Designing a minibinder against a Methanobacterium ArsR-type protein

The target was an HTH arsR-type domain-containing protein from Methanobacterium, possibly a single domain of it.

Target sequence: MTVVLRELLGDSTKLSVLEELIERWGEPLTVDEIASISEVPVDVARDHLRELEAIGIVVASDEKYTLNKRDERAKALQILENEEYVRIAENSLKS

The starting design, a 76-residue minibinder: MSEAQKQQLVAIKLLEKNARIAAEQEELTPAQERVIKKIKELKEAVEKAVDDSELEELYKKLREVNSAFNEVFVLN

The two are predicted to dock like this:
């Protein structure tokens, strides 16, 4: 798992959980799947997902979570993640 | 495969994955289909690249394709 936004936002388990949903724009995942992919303990992932749902950037349905595609903050995060991948590609040209 | 080539492919494959997810959820617009074609063409070109000069030119295309993806898949 790669946390591509860490240079901008710092390392945290909340960022690891959120970034898995950003990279899977619209794909619903269970807490267990998110915890496994992000390499975060299940109870920690669950708490983060509840917090993200509470502020509306993540939505829950049928015990699965997805990024809220209609939220302007979620759209901004998608663009930011894509820009970081492109920046990393540029940096590898300079090596 | 060079590190530059690998990192360009990482970025391209992310765009490709997200376009595929969008296609599974609803019918794509013609603008979205054109961007998917550009992603596929760019991916093939980066896979075939043999030197850094080619990768520098393809990086410019990656920036254009990334911007087009954001416009028609994310901001839309």
């Amino acid at each position: 798992m790669t946390v591509v936004l860490r240079e901008l936002l710092g390392d945290s388990t909340k960022l690891s959980v959120l970034e898995e949903l950003i990279e899977r724009w619209g794909e619903p995942l269970t807490v267990d799947e998110i915890a496994s992919i992000s390499e975060v303990p299940v109870d920690v992932a669950r708490d983060h997902l509840r917090e993200l749902e509470a502020i509306g950037i993540v939505v829950a349905s049928d015990e699965k979570y997805t990024l809220n595609k209609r939220d302007e903050r979620a759209k901004a995060l998608q663009i930011l993640e894509n820009e970081e991948y492109v920046r990393i590609a540029e940096n590898s040209l300079k090596s | 495969m060079s590190e530059a080539q690998k990192q360009q492919l990482v970025a391209i494959k992310l765009l490709e994955k997200n376009a595929r997810i969008a296609a599974e959820q609803e019918e794509l617009t013609p603008a979205q289909e054109r961007v998917i074609k550009k992603i596929k063409e760019l991916k093939e070109a980066v896979e075939k690249a043999v030197d850094d000069s080619e990768l520098e030119e393809l990086y410019k295309k990656l920036r254009e394709v990334n911007s087009a993806f954001n416009e028609v898949f994310v901001l839309n």

The site lay mainly along a helical stretch of the target, where nonpolar I79, V86, I88 and A89 and aromatic Y85 mixed with polar Q78 and N82 and several glutamates. Target E23 to E27 formed a neighboring patch. The binder met this surface chiefly with helices 1 and 3. All structures and binding effects described here were computed, not observed.

Candidate 1. Y59S+L62F+N76F gave a large predicted loss against the starting design. In helix 3, Y59 had covered target V86, A89, E90 and L93 and hydrogen-bonded to E90; serine only grazed the last two. F62 settled on target V86, and terminal F76 brushed target K75. Losing the broad ring at 59 plausibly outweighed these additions, although the substitutions were not separated.

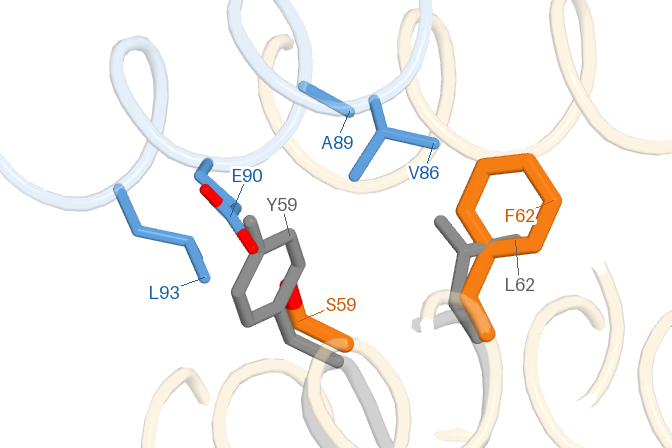
Y59S+L62F near target V86, A89, E90 and L93, with old side chains gray, new ones orange and target residues blue. The close-ups each come from a single predicted structure, whose polar contacts are dashed; a bond that most other predictions lack is treated as absent in the text.

Candidate 2. K6Y outperformed the starting design in silico and was kept. The helix 1 lysine had no lasting target contact, whereas tyrosine just reached target I88. A ring may suit that nonpolar neighbor, but so light a contact hardly explains the gain.

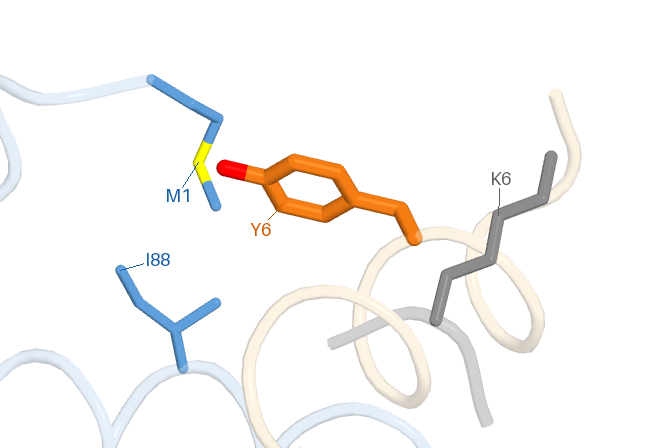
K6Y near target M1 and I88, with the old binder laid onto the new pose.

Candidate 3. With E3K, computed binding stayed level, and the substitution was not kept. This helix 1 position traded a glancing contact with target S92 for one with N91, so its charge apparently mattered little.

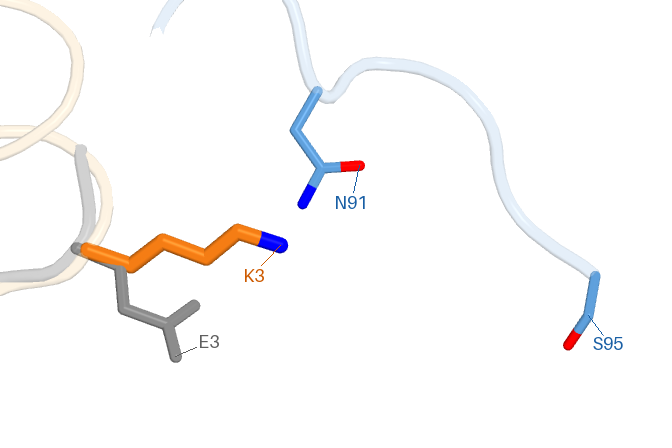
E3K near target N91 and S95.

Candidate 4. L14N was computed to be favorable and joined K6Y in the best design so far. In helix 1, leucine had rested against target N82 and Y85. Asparagine kept the Y85 contact and hydrogen-bonded to N82, suggesting that the target amide preferred a polar partner. The pose also shifted, bringing binder A4 onto target S92 and binder A11 onto target Y85.

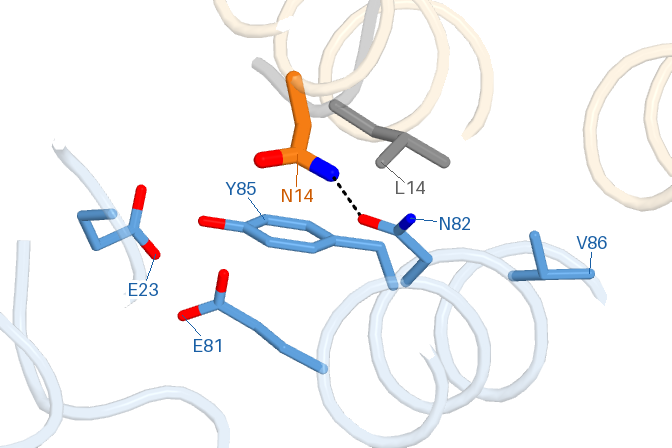
L14N near target E23, E81, N82, Y85 and V86.

Candidate 5. E3D+A22P+L62N sent computed binding sharply down. None of the three positions had more than marginal target contact before or after, but binder Q25 lost its hydrogen bonds to target G26 and K69. Proline may have distorted helix 1, and asparagine may have been too polar beside target V86; their shares could not be separated.

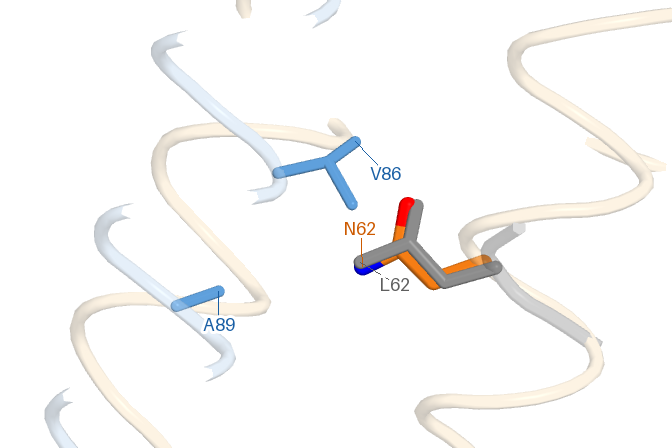
L62N near target V86 and A89.

Candidate 6. K13R made no appreciable predicted difference and was set aside. Neither lysine nor arginine at this helix 1 position held a steady contact with the target in this pose.

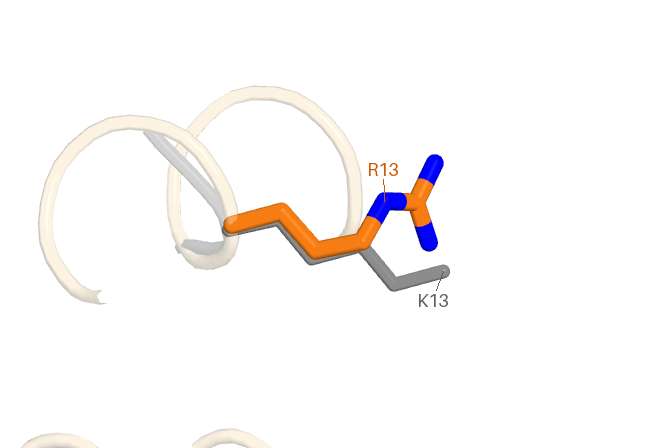
K13R, with no target residue close enough to draw.

Candidate 7. A4Q+Q7W+N66S underperformed the best design so far in silico. In helix 1, Q4 added hydrogen bonds to target A89, S92 and L93, while W7 retained target I88 and A89 but lost S92. In helix 3, the shorter S66 gave up a hydrogen bond to target E83 and packing against V86. Either that loss or the bulk of tryptophan could have outweighed the new bonds.

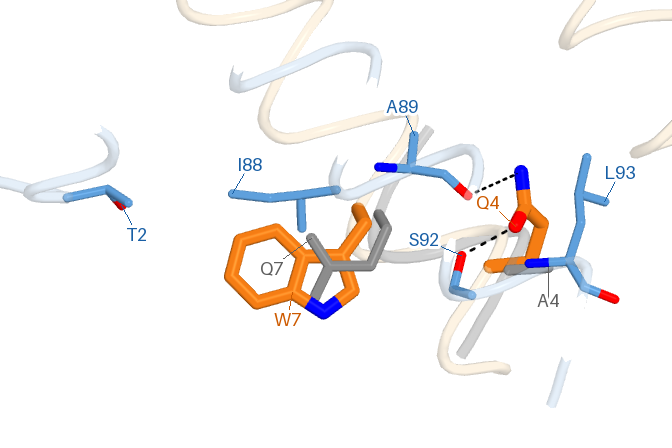
A4Q+Q7W near target T2, I88, A89, S92 and L93.

Candidate 8. L15I+L55A+N70H was computed to be neutral and was not retained. Binder positions 15 and 55 shed only faint contacts, and the pose shifted. In helix 3, histidine reproduced asparagine's packing against target I79 and its hydrogen bond to N82, suggesting that either polar side chain could serve.

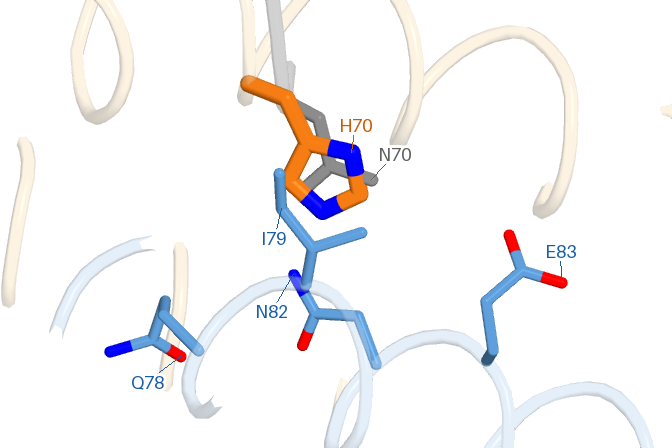
N70H near target Q78, I79, N82 and E83.

Candidate 9. A22R left computed binding about the same and was dropped. Unlike alanine, arginine reached from helix 1 to lie against target W25 and hydrogen-bond to Q78. Binder K17 and Q25, however, lost bonds to the backbone of target E23 and G26, perhaps canceling the benefit.

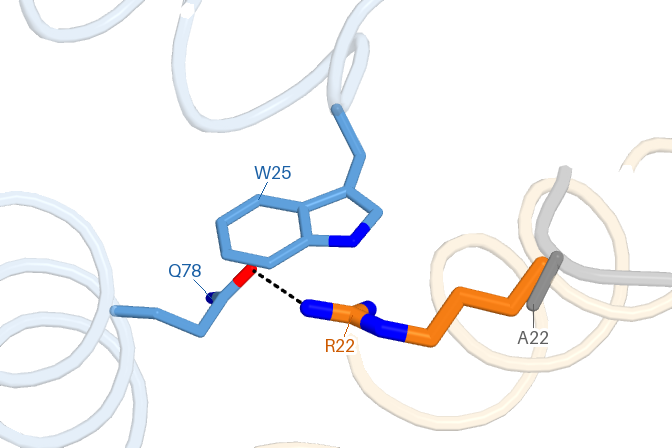
A22R near target W25 and Q78.

Candidate 10. S67A brought neither a predicted gain nor a loss and was not kept. Alanine generally suits helices, but neither residue engaged the target from this helix 3 position.

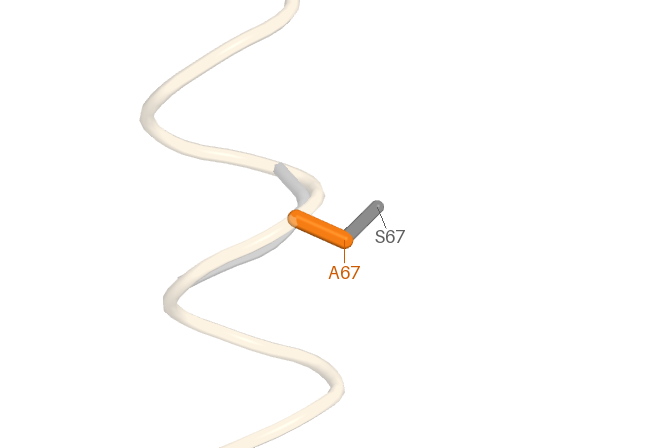
S67A, with no target residue near enough to show.

Candidate 11. N14F was computed to be unfavorable. Phenylalanine spread across target E23, E81, N82 and Y85 but could not make asparagine's hydrogen bond to N82. As with the original leucine, a nonpolar side chain seemed a poorer match for these largely polar surroundings.

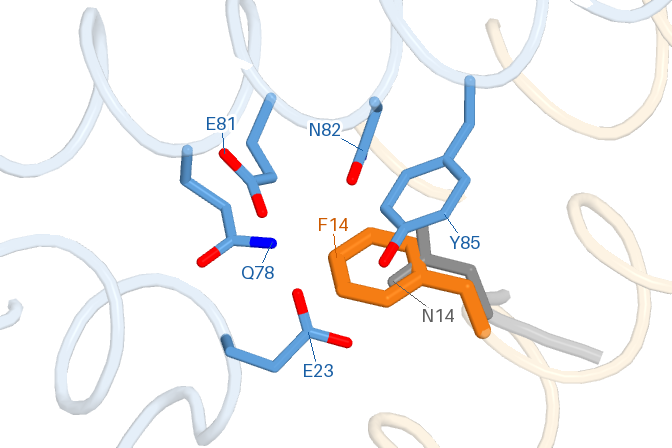
N14F near target E23, Q78, E81, N82 and Y85.

Candidate 12. With L55P, computed binding went down. Both residues merely skimmed target L93, and binder Y59 even gained a hydrogen bond to target E90, so the contacts did not explain the decline. Proline, lacking a backbone NH, may have destabilized helix 3.

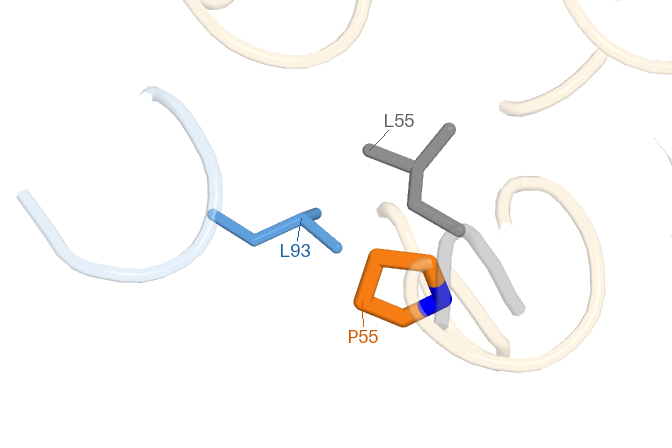
L55P near target L93.

Candidate 13. V74T produced a predicted loss. At the end of helix 3, valine had nestled among target W25, K75, Q78 and I79. The similarly sized threonine added a hydrogen bond to Q78 but lost W25, which suggested that a methyl group suited this spot better than a hydroxyl.

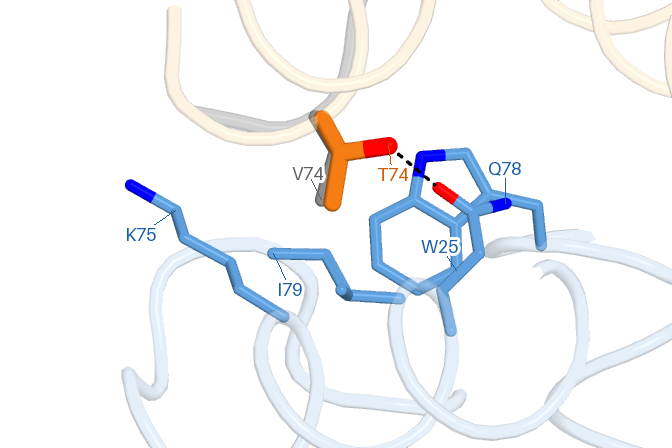
V74T near target W25, K75, Q78 and I79.

Candidate 14. N18G+I21M+Y59H roughly matched the best design so far in silico and did not replace it. In helix 1, glycine removed only light contacts, and position 21 moved from target R24 to W25. H59 preserved tyrosine's packing against target V86, A89, E90 and L93, consistent with a ring being useful there. Binder R63 also gained a salt bridge to target E90.

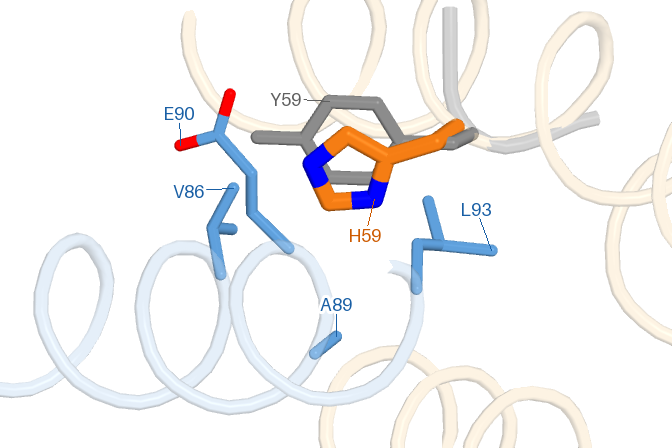
Y59H near target V86, A89, E90 and L93.

Candidate 15. L9S+K13R+E24R gave a predicted gain, and all three helix 1 substitutions were carried forward. None of the old residues had steadily contacted the target, nor did S9. In a shifted pose, R13 hydrogen-bonded to the backbone of target M1 and T2 and to Y85, also lying against T2 and Y85. Binder R24 bonded to the backbone of target G26 and leaned on E27, where positive charge plausibly fitted better than negative. Since K13R alone had been neutral, its new contacts apparently depended on the accompanying changes.

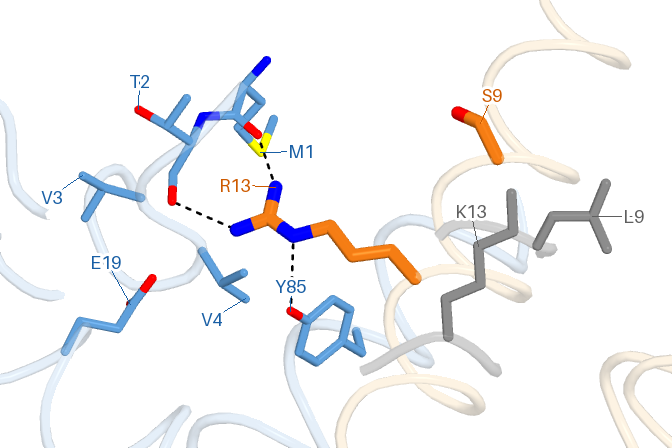
L9S+K13R near target M1, T2, V3, V4, E19 and Y85, with the old binder laid onto the new pose.

Candidate 16. I21H underperformed the best design so far in silico. Both side chains lay against target W25 from helix 1, but binder V74 exchanged its contact with W25 for target I79. The more polar histidine may have been a poorer partner for the tryptophan, although the contacts left the cause unclear.

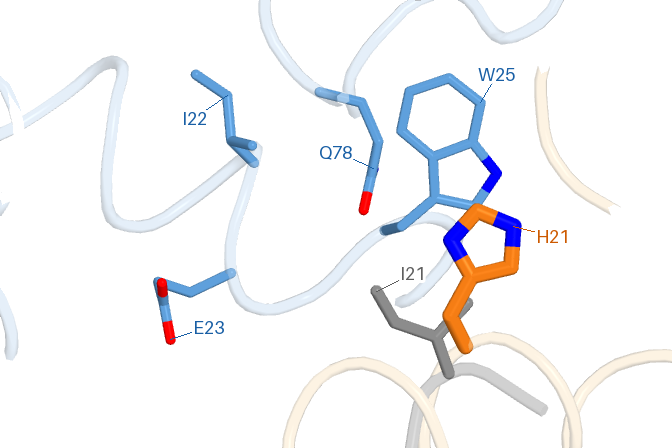
I21H near target I22, E23, W25 and Q78.

Candidate 17. R63D+N66Q+F73Y was computed to be strongly unfavorable. No reliable pose emerged, so the new contacts were unknown. In helix 3, R63 had formed salt bridges with target E83 and E90, N66 had bonded to the backbone of target N82, and F73 had grazed target W25. An aspartate between two glutamates would likely be repelled, but the other substitutions may also have contributed.

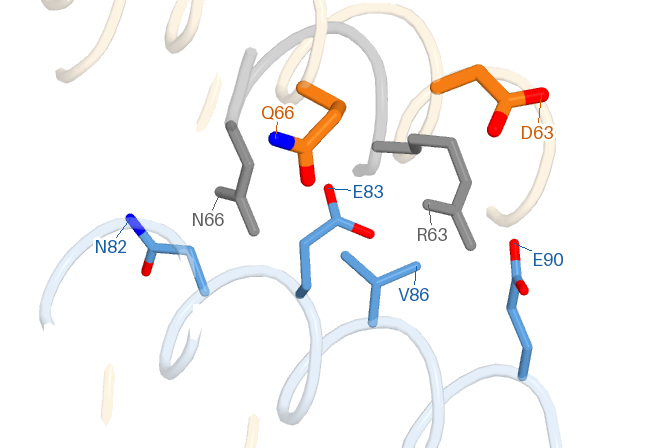
R63D+N66Q near target N82, E83, V86 and E90, with the variant laid onto the earlier design's pose.

The best design overall was candidate 15, carrying K6Y+L9S+K13R+L14N+E24R. It far outperformed the start in silico, and its interface was predicted with confidence.

Final sequence: MSEAQYQQSVAIRNLEKNARIAARQEELTPAQERVIKKIKELKEAVEKAVDDSELEELYKKLREVNSAFNEVFVLN

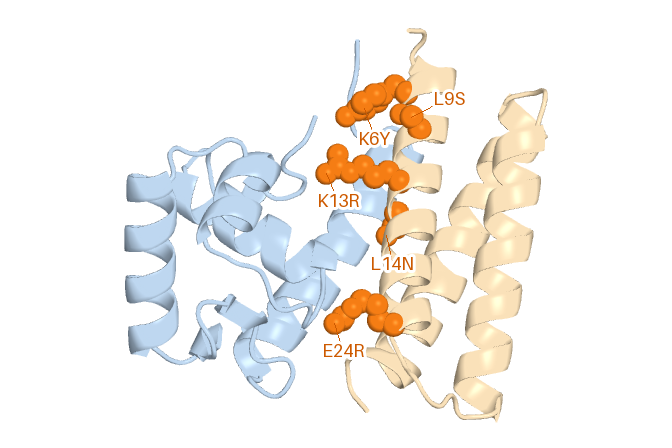
The final complex, with the target pale blue, the binder pale orange and side chains that differ from the start as orange spheres.

Against this target, the predictions favored a polar center flanked by nonpolar packing. Binder N14, K17, N18, N66 and N70 supplied hydrogen bonds around target N82, with histidine apparently tolerated at 70. On one flank, binder Y6, Q7, V10, L62 and a ring at 59 covered the target from Y85 to E90. On the other, nonpolar I21, V74 and L75 met the patch around target W25 and I79. Basic side chains at binder positions 17, 20, 24 and 63 faced target glutamates, while R13, alongside S9 and R24, reached the start of the target chain.

The predictions disfavored nonpolar residues at binder position 14, more polar replacements at 21 and 74, and proline within a helix. On the weaker evidence of combined substitutions, they also argued against shrinking 59 or 66 to serine and against an acid at 63.